# Mutating an antibody against a Gordonia acylphosphatase

The target was an acylphosphatase from Gordonia sp.: MSATQQRLTAWVHGHVQGVGFRWWTRSRALELGLVGYAANQADGRVLVVAEGPRADLDQLVDWLRNGNTPGQVTLVVDDFSVARRDLQGFHER

The starting binder was an antibody Fv: VH: EVQLQQSGPELVKPGASVKMSCKASGYGFTITPSHWVKQKPGQGLEWIGYIFPYFGETKYNEKFKGKATLTSDKSSSTAYMELSSLTSEDSAVYYCARGFSGLYWGQGTLVTVSA VL: DIVMTQSPATLSVTPGDRVSLSCRASQSIGRSFHWYRQKSHESPRLLIKYASTLASGIPSRFSGSGSGSDFTLSINSVEPEDVGVYYCQNDRKIPFTFGSGTKLEIK

A model of the two together, with the target as the first chain:
């Protein structure tokens, strides 16, 4: 089975900074075999960028919306695009 | 070596409080959640909550709000749980555990509440 | 709360048997699902994380499968040291919940 790589860009709103959210996101992404990063934004959001098979990216998005996130997520705005394949590992920024 | 060393058994009276400890070594304690789990004798497992020590973020099972209080001391890499207003229903083994997904457990602390 | 239902409650086997343990979640939890074994008088030990990933130090006779709401732990050749109670766990949503356990015993 061929796994088509895609790029997720997700903007996560809520009480998501200063609560361990980026570390939990990294842990979840690594279990899914995804590469990318989670980065605090100046406006209080967290930007999540991830690349991998669409099915695994969909699971990450579902976790961001409905999972056991630290703090409290109020909205996830997600977008999918062609993978750039310029990422290694998964990091907190 | 990763280790979670829990404090020794407690024999306490109804209405009292007890505070137990879980000393961690061999991993990044401050950036890893510490969980607590209850197991009554011959019974299953019941998740109490976690603390993320770096930020002090806690989450509790609603059933244990008001019963359990989770704290940590980053300088000693030690997580604590205090149980208040003890009754016989609180008699159990209490485990600390660490991890984001899939937990690694300490040896447990036996609490016996007896009049 | 997500209810985790394990079956059977008790499984009596002969060494060398292939066995399967079942766990069902009351709603879909994706792969936010783990298996533990608890030997008598010991703490639980992680066997399988994220439904199918073998934990470090766990023998290859153990395997896990499933996604969503139906999960299976398989032991392809039971050994006497495998006796204990097996628990499944949801960590998709708070509160995290465990099944009631499957006791594995040797005839």
């Amino acid at each position: 089975m061929s796994a088509t790589q895609q790029r997720l860009t997700a903007w996560v709103h809520g009480h998501v900074q200063g609560v361990g959210f980026r570390w939990w996101t990294r842990s979840r992404a690594l279990e899914l075999g995804l590469v990318g990063y989670a980065a605090n934004q100046a406006d209080g959001r967290v930007l999540v960028v991830a690349e991998g098979p669409r099915a695994d990216l969909d699971q990450l998005v579902d976790w961001l919306r409905n999972g056991n996130t630290p703090g409290q997520v109020t909205l996830v705005v997600d977008d999918f695009s062609v993978a750039r394949r310029d990422l290694q590992g998964f990091h907190e920024r | 070596e990763v280790q979670l060393q829990q404090s020794g058994p407690e024999l306490v009276k109804p209405g009292a409080s007890v505070k137990m400890s879980c000393k961690a070594s061999g991993y990044g304690f401050t950036i890893t959640p510490s969980h607590w789990v209850k197991q009554k004798p011959g019974q299953g497992l019941e998740w109490i909550g976690y603390i993320f020590p770096y930020f002090g973020e806690t989450k509790y099972n609603e059933k244990f709000k008001g019963k359990a209080t989770l704290t940590s001391d980053k300088s000693s890499s030690t997580a604590y749980m205090e149980l208040s207003s003890l009754t016989s229903e609180d008699s159990a083994v209490y485990y600390c555990a660490r991890g984001f997904s899939g937990l690694y457990w300490g040896q447990g602390t036996l609490v016996t509440v007896s009049a | 709360d997500i209810v985790m239902t394990q079956s059977p409650a008790t499984l009596s086997v002969t060494p060398g048997d292939r066995v399967s343990l079942s766990c069902r979640a009351s709603q879909s939890i994706g792969r936010s699902f783990h298996w533990y074994r608890q030997k008598s008088h010991e703490s639980p030990r992680l066997l399988i994380k994220y439904a199918s990933t073998l934990a470090s130090g766990i023998p290859s006779r153990f395997s896990g499968s499933g996604s969503g709401s139906d999960f299976t732990l398989s032991i392809n050749s039971v050994e006497p040291e495998d006796v204990g109670v097996y628990y499944c766990q949801n960590d998709r949503k708070i509160p995290f919940t465990f099944g009631s356990g499957t006791k594995l015993e040797i005839k």

The site combined a helical surface, bearing W23, W24, S27, R28 and E31, with loops at G18–G20 and G67–G71 and nearby helical residues such as D62 and N66. Target residues carry no prefix here, while H: and L: mark the antibody's heavy and light chains, each numbered sequentially.

All structures and outcomes were computed, not measured. Each candidate was made from the running best and compared with it.

## H:F52Q

H:F52Q ranked far lower than the starting design. In CDR-H2, the phenylalanine had rested against G20 and W23, whereas the glutamine candidate could not be placed reliably. A flat ring suits a surface of glycine and tryptophan, so a flexible, polar amide was probably a poor substitute.

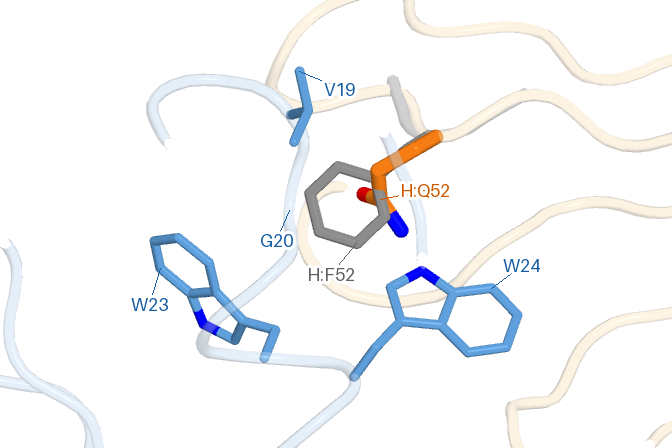
H:F52Q overlaid on the earlier pose near G20 and W23, with the old side chain gray, the new one orange and target residues blue. Each close-up shows one of several predicted models, with close polar atoms joined by dashes; the text counts only contacts that most of the models share.

## H:E57I

H:E57I was computed to be strongly unfavorable. This CDR-H2 glutamate had touched V19 and hydrogen-bonded to the G71 backbone. No dependable pose emerged with isoleucine, whose side chain cannot form hydrogen bonds, suggesting that the target's loop backbone needed a polar partner.

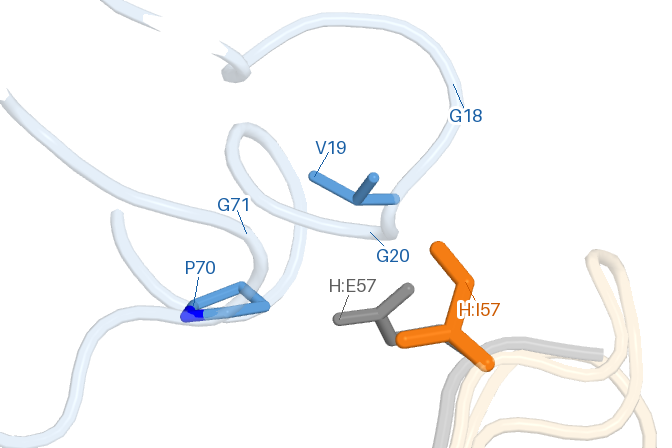
H:E57I overlaid on the earlier pose beside V19, P70 and G71.

## H:F100R

H:F100R gave a much poorer predicted binder. The CDR-H3 ring had lain across W23, W24 and S27, and with arginine the binding geometry became uncertain. Bringing a charge onto two tryptophans may have cost more than any cation–π attraction could repay.

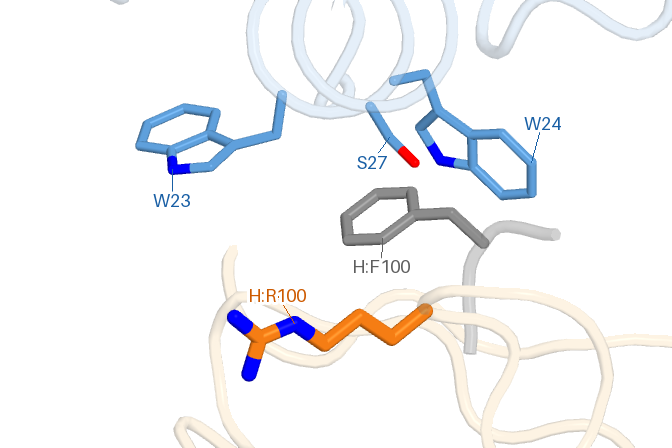
H:F100R superimposed on the earlier pose with W23, W24 and S27.

## L:R31Y

The L:R31Y candidate ranked far lower. The CDR-L1 arginine had only grazed Q59, yet tyrosine left no convincing model of the complex. That faint contact did not explain so large a drop.

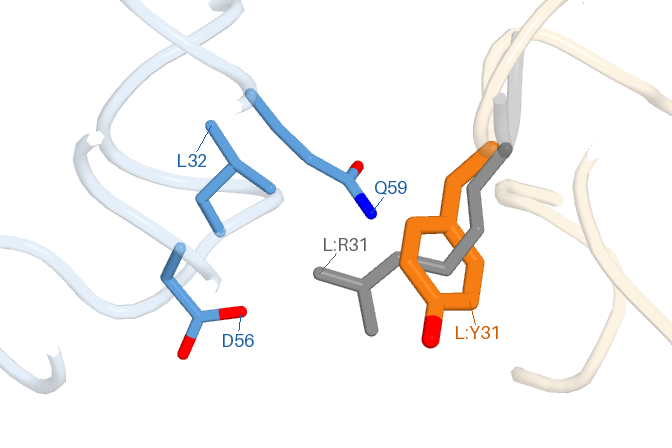
L:R31Y overlaid on the earlier pose near L32, D56 and Q59.

## H:F52W/L:D91N

H:F52W/L:D91N was expected to be a much weaker binder. H:F52 had covered G20 and W23, while L:D91, in CDR-L3, had formed a salt bridge with R28 and bonded through its backbone to N68. The double mutant had no trustworthy pose. A bulkier ring, a lost negative charge or both could have been responsible.

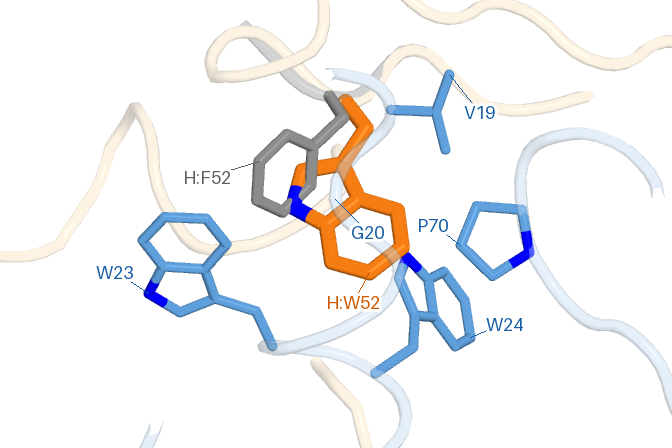
H:F52W superimposed on the earlier pose beside G20, W23 and W24.

## H:F55Y

H:F55Y ranked far below the running best. The CDR-H2 phenylalanine had nestled against G18, V19, G20 and W23. Tyrosine adds only a hydroxyl, which perhaps lacked room or a hydrogen-bond partner, though the candidate's placement was too uncertain to tell.

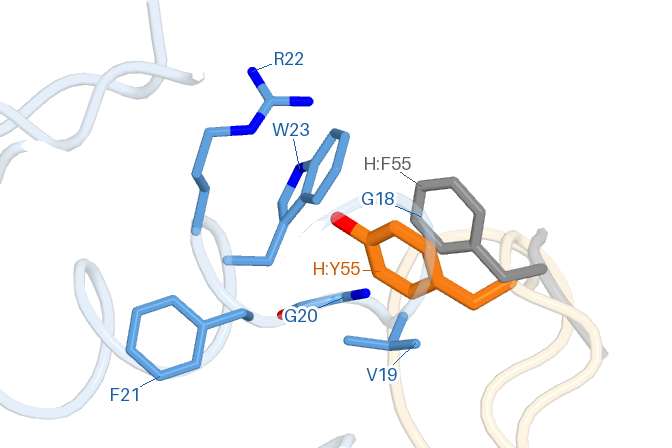
H:F55Y overlaid on the earlier pose along G18 through W23.

## H:F100K

H:F100K was computed to be highly unfavorable, leaving the starting design as the running best. Lysine replaced the ring that had met W23, W24 and S27, and no reliable pose resulted. Together with the arginine result, this suggested that the patch preferred an aromatic face to a flexible cation.

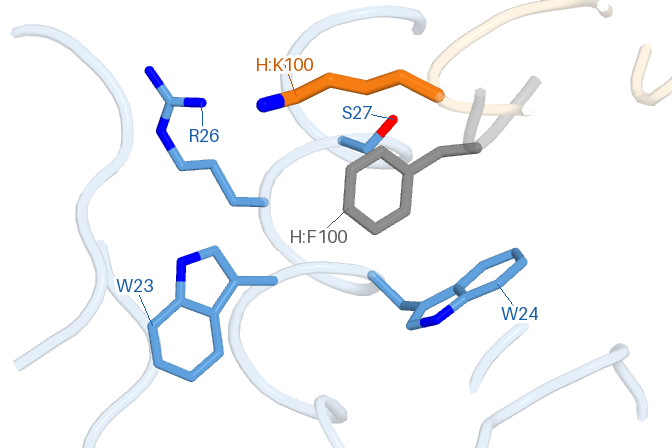
H:F100K superimposed on the earlier pose near W23, W24, R26 and S27.

## L:R92Y

L:R92Y ranked higher and became the running best. The CDR-L3 arginine had formed a salt bridge with D62; tyrosine instead lay against N66 and G67, preserving the backbone-to-backbone hydrogen bond with N68. Fitting a ring against this stretch apparently outweighed the ion pair, a kind of contact that water often weakens.

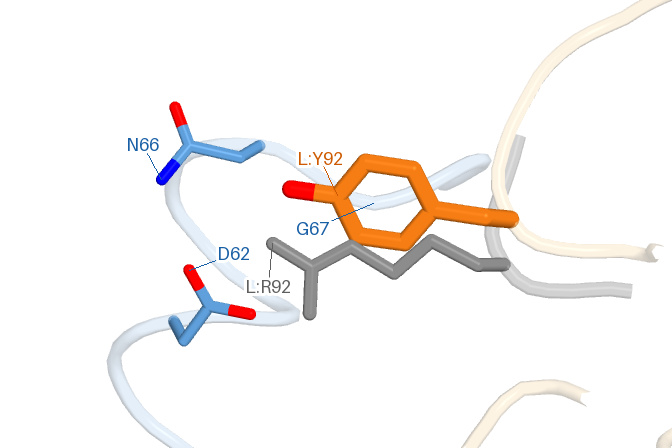
L:R92Y beside D62, N66 and G67.

## L:I94V

L:I94V left the ranking essentially unchanged and was not kept. Isoleucine in CDR-L3 had touched N68, while the shorter valine made no consistent target contact. That bit of packing seemed to contribute little.

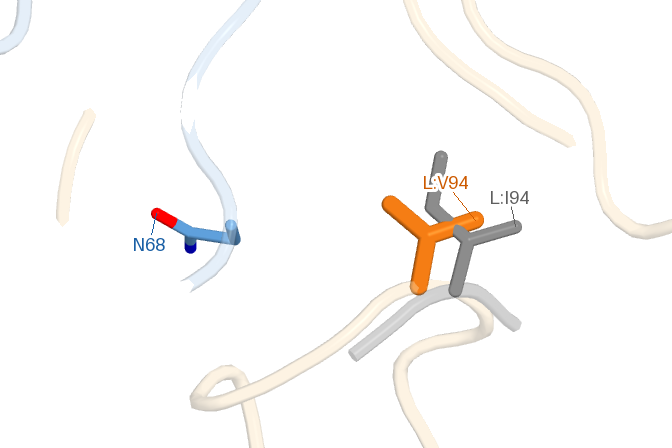
L:I94V next to N68.

## H:E57N

H:E57N produced a better predicted binder and was carried forward. Asparagine stayed against V19 but hydrogen-bonded to the backbone of V19 instead of G71. Nearby, H:K59 gained a bond to the T69 backbone and H:F52 reached W24, although H:K59 lost contact with P70, as did L:Y92 with N66. Unlike isoleucine, an amide can both donate and accept hydrogen bonds, which plausibly suited these loops.

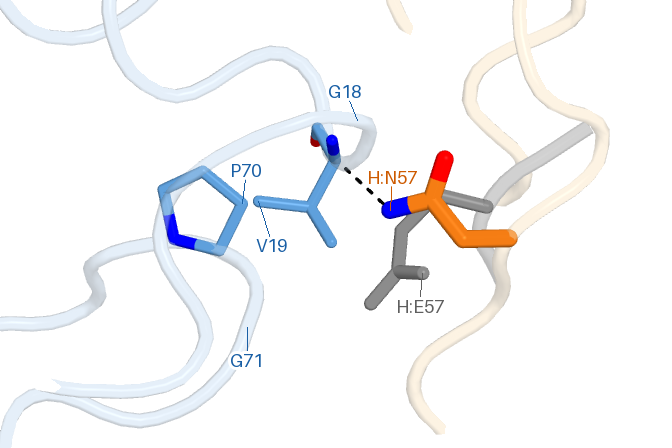
H:E57N among G18, V19, P70 and G71.

## H:P33W

H:P33W was computed to be unfavorable and was dropped. The CDR-H1 proline had touched W24, and tryptophan reached both W23 and W24, with new contacts appearing elsewhere at R28 and W63. However, H:Y50 and H:F52 lost W24, and H:F100 lost W23. The large indole seemed to displace neighbors that already fitted well.

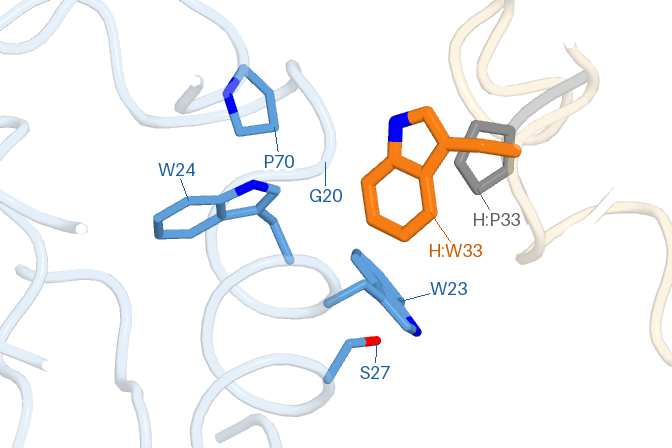
H:P33W near W23, W24 and S27.

## H:K59S/L:K49N

The H:K59S/L:K49N pair ranked lower and was set aside. H:K59, in CDR-H2, had hydrogen-bonded to the backbones of T69 and G71, whereas the short serine made no lasting contact. In the framework, L:K49N traded a salt bridge with E31 for a hydrogen bond. Lost reach or lost charge could have mattered, but neither mutation was tried alone.

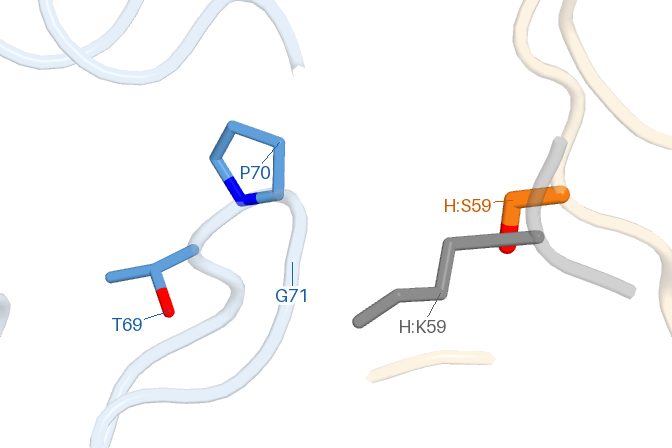
H:K59S beside T69, P70 and G71.

## H:I31V/H:N57V

H:I31V/H:N57V was expected to be a weaker binder and was not adopted. In CDR-H1, H:V31 still touched W23. H:V57 stayed against V19 but lost the hydrogen bond to its backbone, while H:K59 lost its T69 bond and L:Y92 its packing against D62. This fitted a preference for a polar residue at H:57, though a cost from H:I31V could not be excluded.

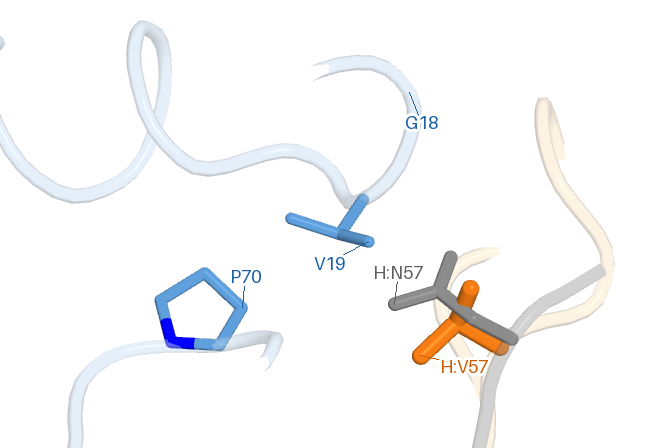
H:N57V near G18, V19 and P70.

## L:D91S

With L:D91S, the design ranked far lower, and the running best stood. Aspartate had hydrogen-bonded through its backbone to N68; serine only brushed R28 and N68. L:Y92 gained contacts with N66 and G67, but H:K59 lost its T69 bond. Since L:D91 had paired with R28 in the starting design, losing the negative charge was a plausible cause, although that salt bridge was not evident in the running best.

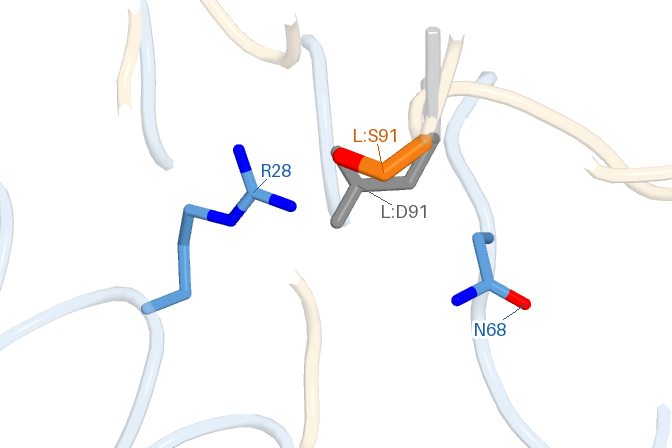
L:D91S with R28 and N68.

## H:Y54K

H:Y54K was computed to be favorable and joined the running best. The CDR-H2 tyrosine had scarcely reached W23, whereas lysine packed against it, possibly helped by cation–π attraction. Unlike H:F100K, this mutation sacrificed no ring that was well packed on the target. Elsewhere, L:Y92 shifted its packing from D62 to N66, H:K59 lost its T69 bond and L:R31 lost a salt bridge with D56, so the contacts only partly explained the gain.

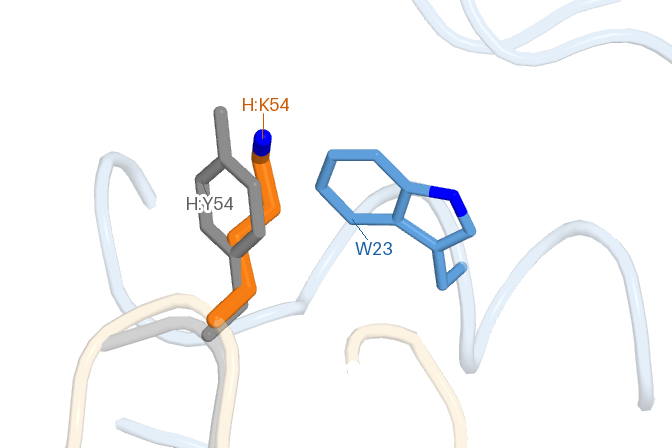
H:Y54K beside W23.

## L:S32N/L:F96L

L:S32N/L:F96L ranked higher, and both mutations were kept. In CDR-L1, asparagine hydrogen-bonded to R28 as serine had; in CDR-L3, leucine only skimmed N68, where phenylalanine had packed. Meanwhile, L:D91 gained a salt bridge and a backbone hydrogen bond with R28, and H:K59 recovered its T69 bond. The pair may have let the light chain settle around R28, but neither mutation could be credited separately.

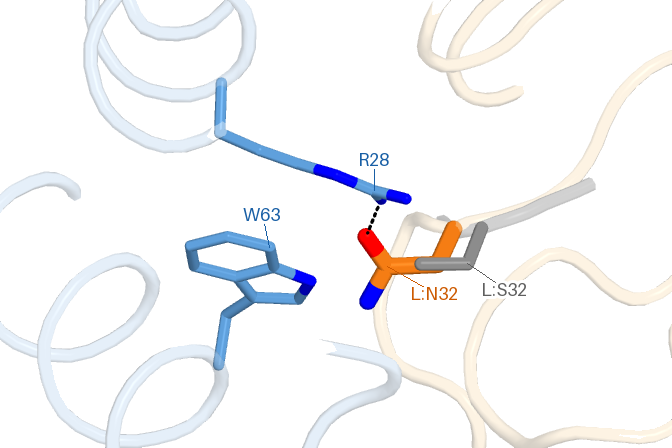
L:S32N near R28 and W63.

## H:Y54K/H:E57N/L:S32N/L:R92Y/L:F96L

The overall best design carried these five mutations and ranked far higher than the start, with a confidently predicted interface.

Its sequence was: VH: EVQLQQSGPELVKPGASVKMSCKASGYGFTITPSHWVKQKPGQGLEWIGYIFPKFGNTKYNEKFKGKATLTSDKSSSTAYMELSSLTSEDSAVYYCARGFSGLYWGQGTLVTVSA VL: DIVMTQSPATLSVTPGDRVSLSCRASQSIGRNFHWYRQKSHESPRLLIKYASTLASGIPSRFSGSGSGSDFTLSINSVEPEDVGVYYCQNDYKIPLTFGSGTKLEIK

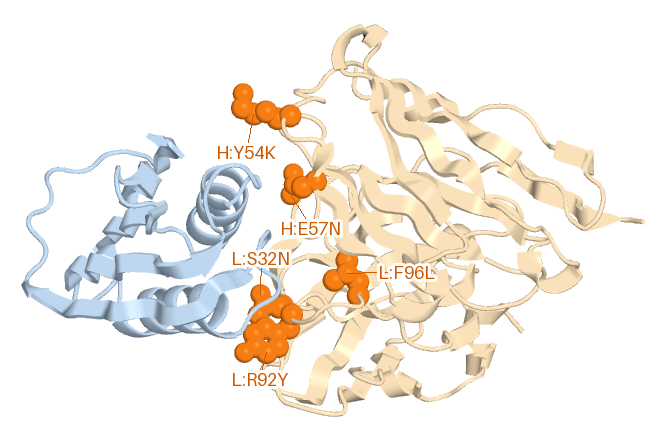
The final complex, with the target pale blue, the binder pale orange and side chains that differ from the start shown as orange spheres.

## What this target wants from a binder

Around G20, W23 and W24, the predictions favored phenylalanine at H:52, H:55 and H:100, with lysine at H:54 lying against W23. Along the target's loops, they favored asparagine at H:57 for backbone hydrogen bonding and tyrosine at L:92 for packing against N66 and G67. Aspartate was preferred at L:91 near R28, and arginine at L:31 near D56 and Q59. Support for H:K59, L:K49, L:N32 and L:L96 came only from paired mutations.

The changes to avoid, by these predictions, were a cation at H:100, added polarity at H:52 or H:55, a bulky ring at H:33, a branched hydrophobic residue at H:57 and removal of the charge at L:31 or L:91.